The binder covers a largely hydrophobic β-sheet surface on a cupin domain-containing protein from Actinomycetota. Valines make up much of this surface, with a phenylalanine and a histidine on a strand whose backbone is open to pairing.

Target sequence, possibly one domain of the protein: MSAYTSFFSAGARADLPAPYAEVWVVLSGAVRVGAENDAVTVRAGDFVHVPEQAPGVVEALEDTTMVCVSVPAH

Starting sequence of the 76-residue minibinder: EIYLYRPRSLKSEEGVLSVDEAPTLLAKIANDRRITKYEFSLEVDDEKGELKLTATIEVDGITREYEFYLERVENN

Computed backbone of the complex, before any changes:
Amino acid sequence: MSAYTSFFSAGARADLPAPYAEVWVVLSGAVRVGAENDAVTVRAGDFVHVPEQAPGVVEALEDTTMVCVSVPAH
Amino acid sequence: EIYLYRPRSLKSEEGVLSVDEAPTLLAKIANDRRITKYEFSLEVDDEKGELKLTATIEVDGITREYEFYLERVENN
């Protein structure tokens, strides 16, 4: 179980899935997350729930700072 | 099935906090060097589009609990 702050440069990409469910909040910037047909844009102040094993990609649309919380499955 | 959420309410042991503080509070919890233990739990209600994120932390032997009530935001 962990919580941490992450920094991404504009255009940075990372693959899903995560091994645990996560909740993200963007503090500044914006990311696009999800599969091509189901992607959502998360902007400053927004929370997103990334279910365990969710497929897709995360891409920073601009320089982004966000908090990530990983929650183990029960 | 990734969805966007916004805080509906934010609670602490001392009462209800402003929802505008939710992102900053979570960041403080994640980065506070005084925390000796922390635990997060998540309750998901997909039918209602609701999340409850509970942070339980221990600072200087004192346990504090914060509850983030989040409501799904959709493009309609």
């Amino acid at each position: 179980m962990s919580a941490y702050t992450s920094f991404f440069s504009a255009g940075a990409r990372a693959d899903l899935p995560a091994p645990y469910a996560e909740v993200w909040v963007v503090l500044s910037g914006a990311v696009r997350v999800g599969a091509e047909n189901d992607a959502v844009t998360v902007r400053a102040g927004d929370f997103v729930h990334v279910p365990e094993q969710a497929p897709g990609v995360v891409e920073a649309l601009e320089d982004t700072t966000m908090v990530c919380v990983s929650v183990p499955a029960h | 099935e990734i969805y966007l959420y916004r805080p509906r309410s934010l609670k602490s042991e001392e009462g209800v906090l402003s929802v505008d503080e939710a992102p900053t509070l979570l960041a403080k919890i994640a980065n506070d060097r005084r925390i000796t233990k922390y635990e997060f739990s998540l309750e998901v209600d997909d039918e209602k589009g609701e999340l409850k994120l509970t942070a339980t932390i221990e600072v200087d032997g004192i346990t504090r609990e914060y509850e983030f009530y989040l409501e799904r935001v959709e493009n309609n």

The binder's first strand pairs with the backbone of target F47 and H49, while its helix and other strands lie against the sheet. All structures are computed rather than measured, as is every judgment that a change strengthens, weakens or preserves binding. Each mutant is made from and compared with the working design, the best sequence so far.

## Mutant 1: Y3F/Y38F

Binder Y3, in the first strand, makes a backbone hydrogen bond to target H49, and Y38, in the second, grazes target S2 and A3. Under Y3F/Y38F, predicted binding is essentially unaffected, and the changes are not kept. F3 loses the hydrogen bond, while F38 rests on target S2 and binder N75 meets target V40. Neither tyrosine hydroxyl appears essential.

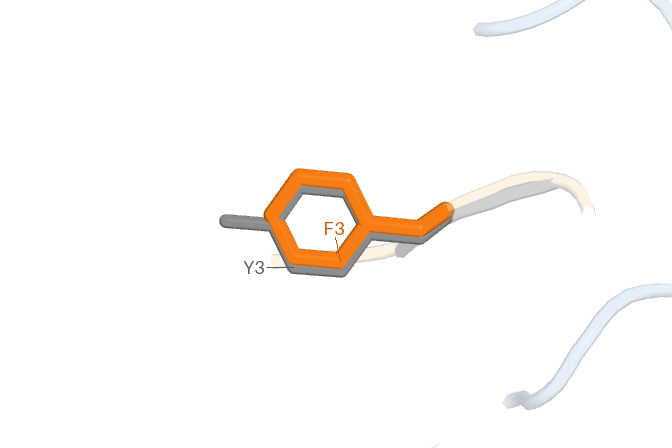
Y3F is shown with the old side chain gray and the new one orange; target residues, blue in close-ups, are too distant to appear here. The close-ups each come from a single predicted structure, whose polar contacts are dashed; the text follows the consensus of the predictions, so the two can differ.

## Mutant 2: Y3L/Y5R

Binder Y3 pairs with target H49, while Y5 pairs with target F47 and lays its ring against H49. Y3L/Y5R seems to hurt predicted binding. Both backbone bonds survive, but R5 leans on target F47 instead of H49. Losing the aromatic contact with the histidine is a plausible cause, though the two changes are not separated.

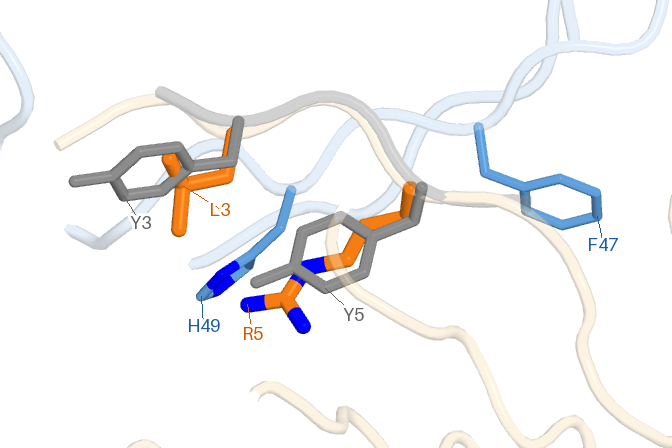
Y3L and Y5R are shown with target F47 and H49.

## Mutant 3: L4A/L26I

Binder L4, in the first strand, touches target V42, and the helix residue L26 touches target V67 and V69. Introduced into the working design, L4A/L26I produces no net change in computed binding. A4 only brushes the target, and I26 contacts target V25, F47 and V67. Isoleucine probably trades one set of hydrophobic contacts for a comparable one.

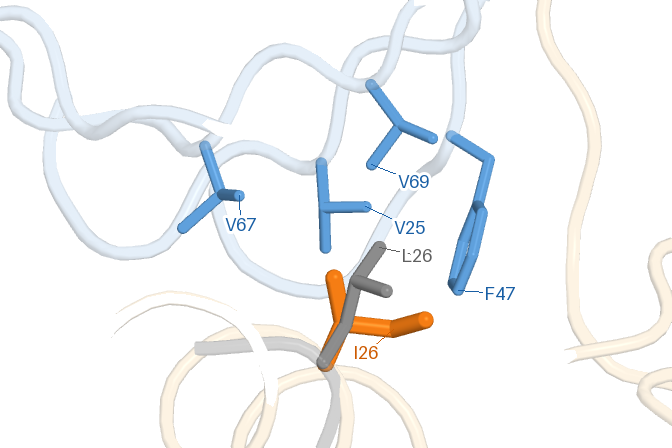
L26I is shown among target V25, F47, V67 and V69.

## Mutant 4: I2A/A22T

Binder I2, in the N-terminal loop, lies against target V33 and A54, and A22, in the helix, against target F47. With I2A/A22T, predicted binding comes out far weaker than for the working design. A2 contacts target V50 instead, and although T22 stays on F47, binder L26 shifts from target V67 and V69 to V25. Alanine may underfill a hydrophobic site, the branched, polar threonine may displace the helix, or both.

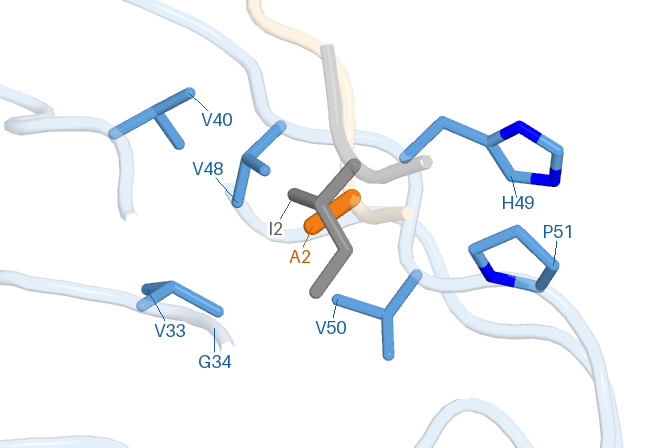
I2A is shown with nearby target residues, including V33, V48 and V50.

## Mutant 5: L4A/V73I

Binder L4 touches target V42, whereas V73, in the C-terminal loop, has no steady target contact. Under L4A/V73I, predicted binding is better, and this mutant becomes the working design. A4 keeps the V42 contact and I73 reaches target D46. Binder L26, L53 and F68 also gain contacts with target V25, V69 and F47, respectively. Because L4A brings no gain alongside L26I, the longer reach of isoleucine is an attractive explanation, but neither change is tested alone.

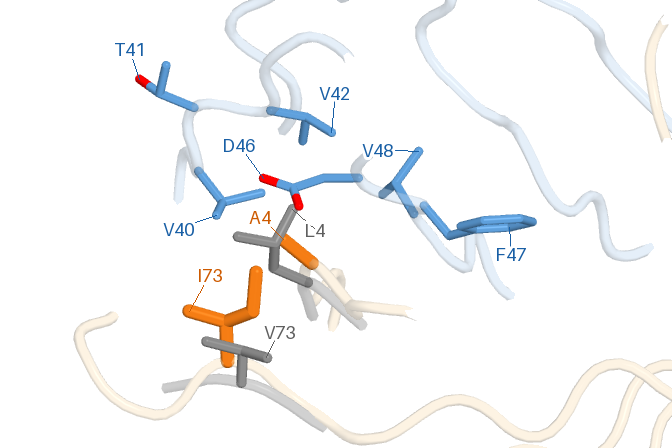
L4A and V73I are shown with target residues including V42, D46 and F47.

## Mutant 6: L26F/Y38I

Binder L26 now sits on target V25, V67 and V69, and Y38 on target A3. L26F/Y38I seems not to matter for modelled binding and is not retained. F26 adds target V23 and F47, but binder I38, A30 and F40 all lose contact with target A3. Broader coverage of the sheet may be offset by losses near the target's N-terminus.

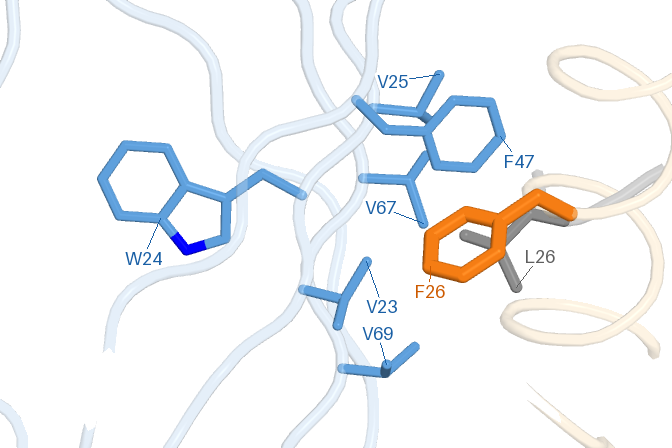
L26F is shown with target V23, W24, V25, F47, V67 and V69.

## Mutant 7: E1A/I73T

Binder E1 skims target H49, P51 and P55, and I73 contacts target D46. Introduced into the working design, E1A/I73T leaves predicted binding about level and is set aside. A1 grazes target D38 and P51, and T73 has no steady partner. This suggests that the D46 contact is dispensable, weakening the case that it explains the gain in mutant 5.

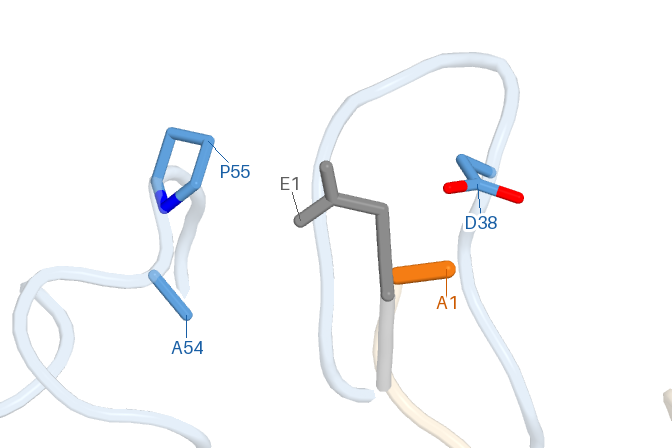
E1A is shown near target D38, A54 and P55.

## Mutant 8: Y38D/E39L

In the binder's second strand, Y38 touches target A3 and E39 makes no lasting contact. With Y38D/E39L, computed binding comes out about equal to that of the working design, which stays in place. D38 touches target M1 and hydrogen-bonds to S2, while L39 remains off the interface. The new polar bonds may yield little because water competes for them at the end of the target chain.

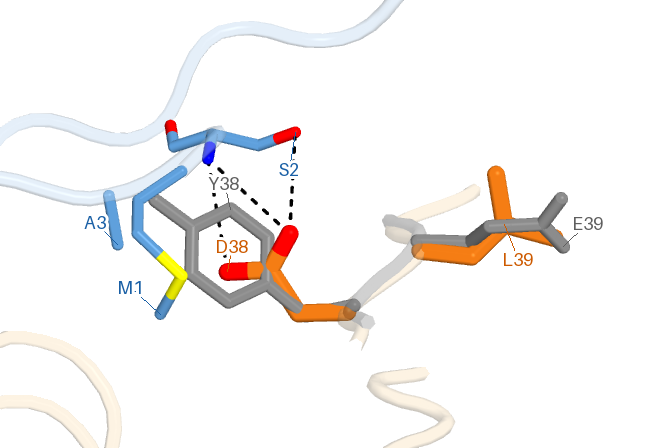
Y38D and E39L are shown with target M1, S2 and A3.

## Mutant 9: Y5F/L51N

Binder Y5 lies against target F47 and H49, and L51, in the third strand, also contacts H49. Under Y5F/L51N, predicted binding is much worse. F5 preserves the tyrosine's contacts, but N51 no longer holds the histidine. Placing a polar amide where leucine packed is a likely cost, although the missing tyrosine hydroxyl may also contribute.

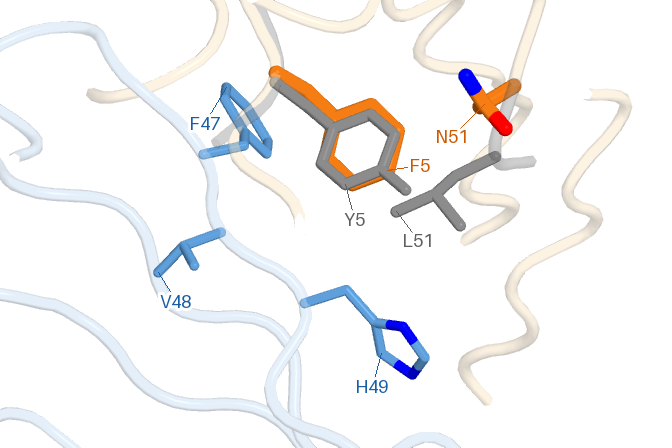
Y5F and L51N are shown with target F47, V48 and H49.

## Mutant 10: Y5F/P23W

Binder Y5 contacts target F47 and H49, and P23, in the helix, fits against target V25 and G45. Y5F/P23W seems to hurt predicted binding severely. F5 keeps its backbone bond but stops packing against F47, and W23 reaches target L27, A44 and G45. Binder A22 loses target F47, and L26 loses target V67 and V69, suggesting that the bulky indole shifts the helix. Y5F is shared with the previous mutant, however, and remains a suspect.

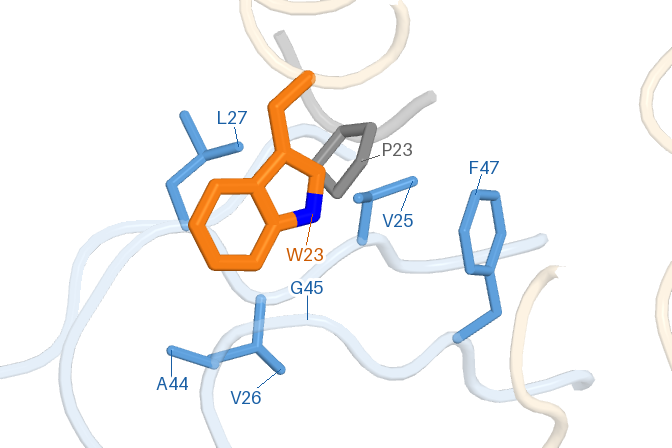
P23W is shown with target residues including V25, L27, A44 and G45.

## Mutant 11: E1V/L53A

Binder E1 has only glancing contacts, while L53, in the third strand, rests on target V23 and V69. Introduced into the working design, E1V/L53A produces a loss in modelled binding. V1 brushes target P51, and A53 has no steady contact. Since position 1 tolerates alanine, the likelier cause is the loss of leucine's bulk over the two valines.

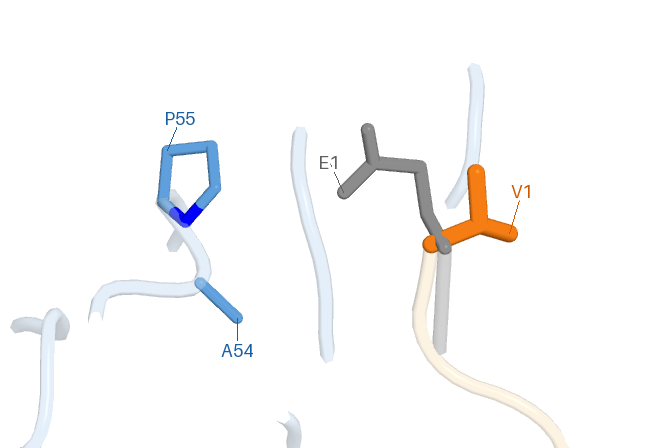
E1V is shown beside target A54 and P55.

## Mutant 12: A30I/L51P

Binder A30, in the helix, touches target A3 and Y4, and L51 touches target H49. With A30I/L51P, predicted binding comes out weaker than for the working design. I30 adds target V67, but binder N31 loses its hydrogen bond to target T5, and P51 leaves H49. Proline lacks a backbone NH and may disturb the strand, while isoleucine may crowd the helix.

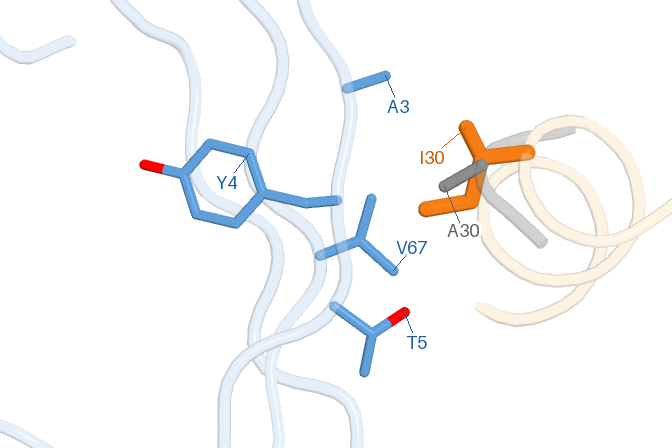
A30I is shown with target A3, Y4, T5 and V67.

## Mutant 13: P7G/L70F

Binder P7, in the first strand, and L70, in the fourth, both press against target F47. Under P7G/L70F, computed binding is far worse. F70 keeps the contact, but G7 scarcely reaches the ring, and binder Y5 and A22 stop packing there as P23 and L26 move in. A flexible glycine, a larger aromatic group or both probably upset the fit around target F47.

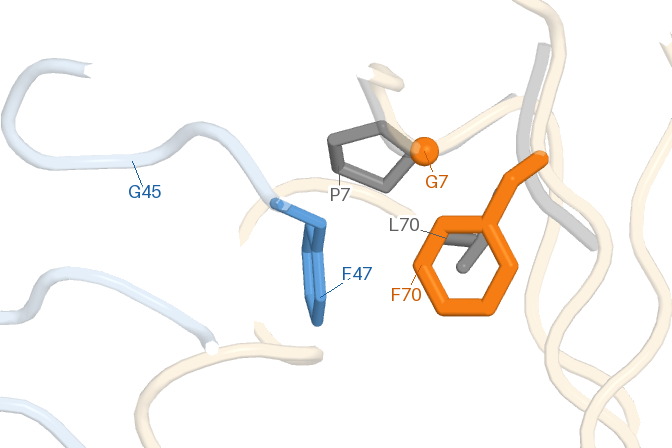
P7G and L70F are shown with target G45 and F47.

## Mutant 14: Y3G/Y38V

Binder Y3 pairs with target H49, and Y38 contacts target A3. Y3G/Y38V seems to make little difference to predicted binding and is not carried forward. G3 retains the backbone hydrogen bond, and V38 just grazes target S2. Neither large side chain appears necessary, in keeping with earlier mutants at these positions.

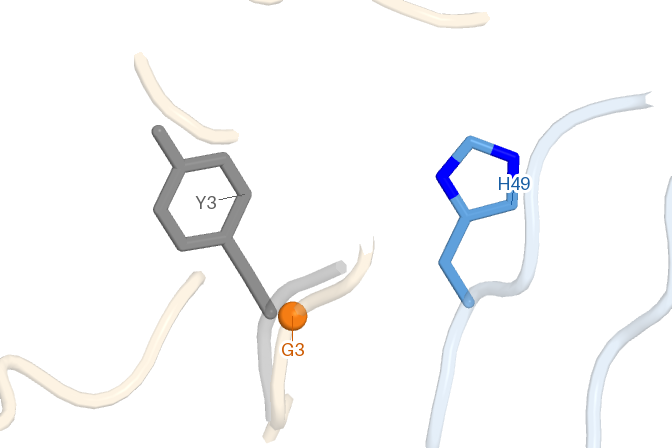
Y3G is shown beside target H49.

## Mutant 15: A4R/Y5K

Binder A4 touches target V42, and Y5 covers target F47 and H49. Introduced into the working design, A4R/Y5K produces a loss in predicted binding. R4 contacts target V40 and V42 and forms a salt bridge with D46. However, target H49 loses its packing with binder positions 5 and 42 and its backbone bond to Y3. As with Y5R, a flexible, charged side chain seems a poor substitute for the ring, and the salt bridge apparently cannot compensate.

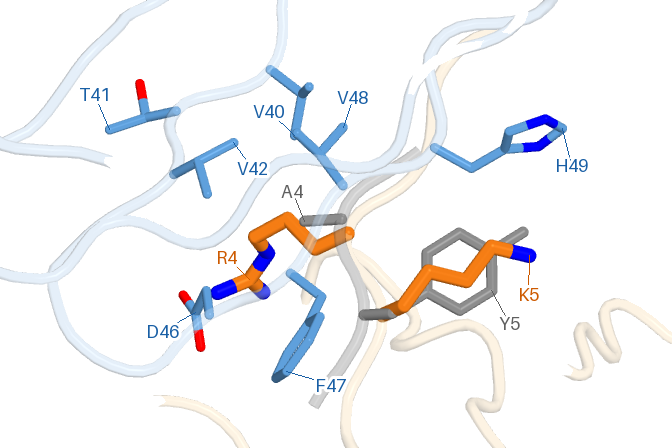
A4R and Y5K are shown with target residues including V42, D46, F47 and H49.

## Mutant 16: A30Y/S41Y

Binder A30 sits against target A3 and Y4, and S41, in the second strand, lightly touches target V71. With A30Y/S41Y, modelled binding comes out weaker than for the working design. Y30 keeps the same partners, and Y41 packs against and hydrogen-bonds to target H74. The bond from binder N31 to target T5 disappears, as it does with A30I, suggesting limited room at position 30.

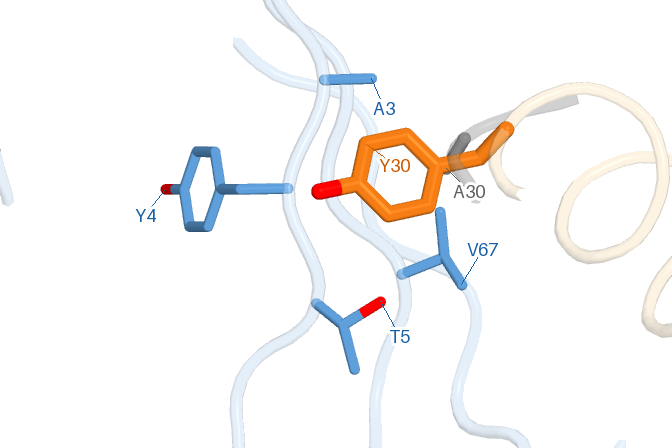
A30Y is shown with target A3, Y4, T5 and V67.

## Mutant 17: E1S/E39S

Binder E1 skims target H49, P51 and P55, and E39 has no steady partner. Under E1S/E39S, predicted binding is better, and this mutant becomes the working design. S1 hydrogen-bonds to target D38, while S39 stays off the interface. A hydroxyl plausibly suits that aspartate better than a like-charged glutamate, and neither alanine nor valine offers such a side-chain bond. An indirect contribution from E39S cannot be excluded.

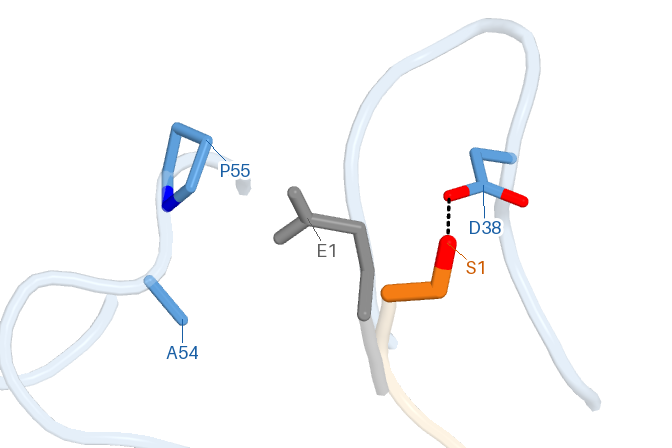
E1S is shown with target D38, A54 and P55.

## Mutant 18: A22Q/F40A

Binder A22 contacts target F47, and F40, in the second strand, spans target A3 and V69. A22Q/F40A seems to hurt predicted binding greatly. Both new residues make only marginal contacts, and binder L51, L53 and F68 lose target H49, V23 and F47, respectively. Removing the ring probably leaves a hydrophobic gap, and glutamine may fit poorly where alanine sat.

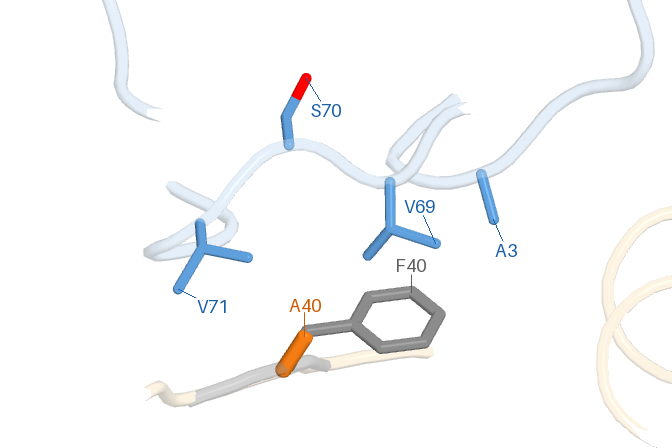
F40A is shown with target A3, V69, S70 and V71.

## The resulting design and the target's preferences

The best design overall is mutant 17, which carries E1S/A4 in its N-terminal segment and differs from the start by E1S/L4A/E39S/V73I. It is predicted to bind better than the starting design, and its interface is modelled with confidence.

Final sequence: SIYAYRPRSLKSEEGVLSVDEAPTLLAKIANDRRITKYSFSLEVDDEKGELKLTATIEVDGITREYEFYLERIENN

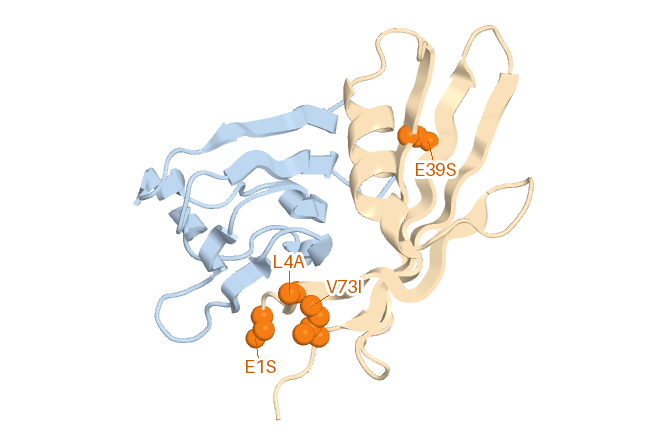
The final complex is shown with the target pale blue, the binder pale orange and the side chains that differ from the start as orange spheres.

The predictions favor a binder strand paired with target F47 and H49, with close packing around both side chains. Binder Y5 touches both, P7, A22, F68 and L70 surround the phenylalanine, and L42 and L51 meet the histidine. They also favor substantial hydrophobic residues at binder positions 2, 26, 40 and 53 over the target's valines, with leucine, isoleucine or phenylalanine acceptable at 26. Small residues are preferred at helix positions 22, 23 and 30, and serine at position 1 appears to suit target D38. Binder positions 3 and 38 accept varied side chains.

Because the changes come in pairs, these assignments are inferences. With that caution, the predictions argue against replacing binder Y5, especially with a positive charge, putting asparagine or proline at 51, enlarging the small helix residues, trimming I2, F40 or L53 to alanine, or disturbing P7 and L70 together. A new salt bridge or hydrogen bond at the rim is not expected to repay lost packing at the center.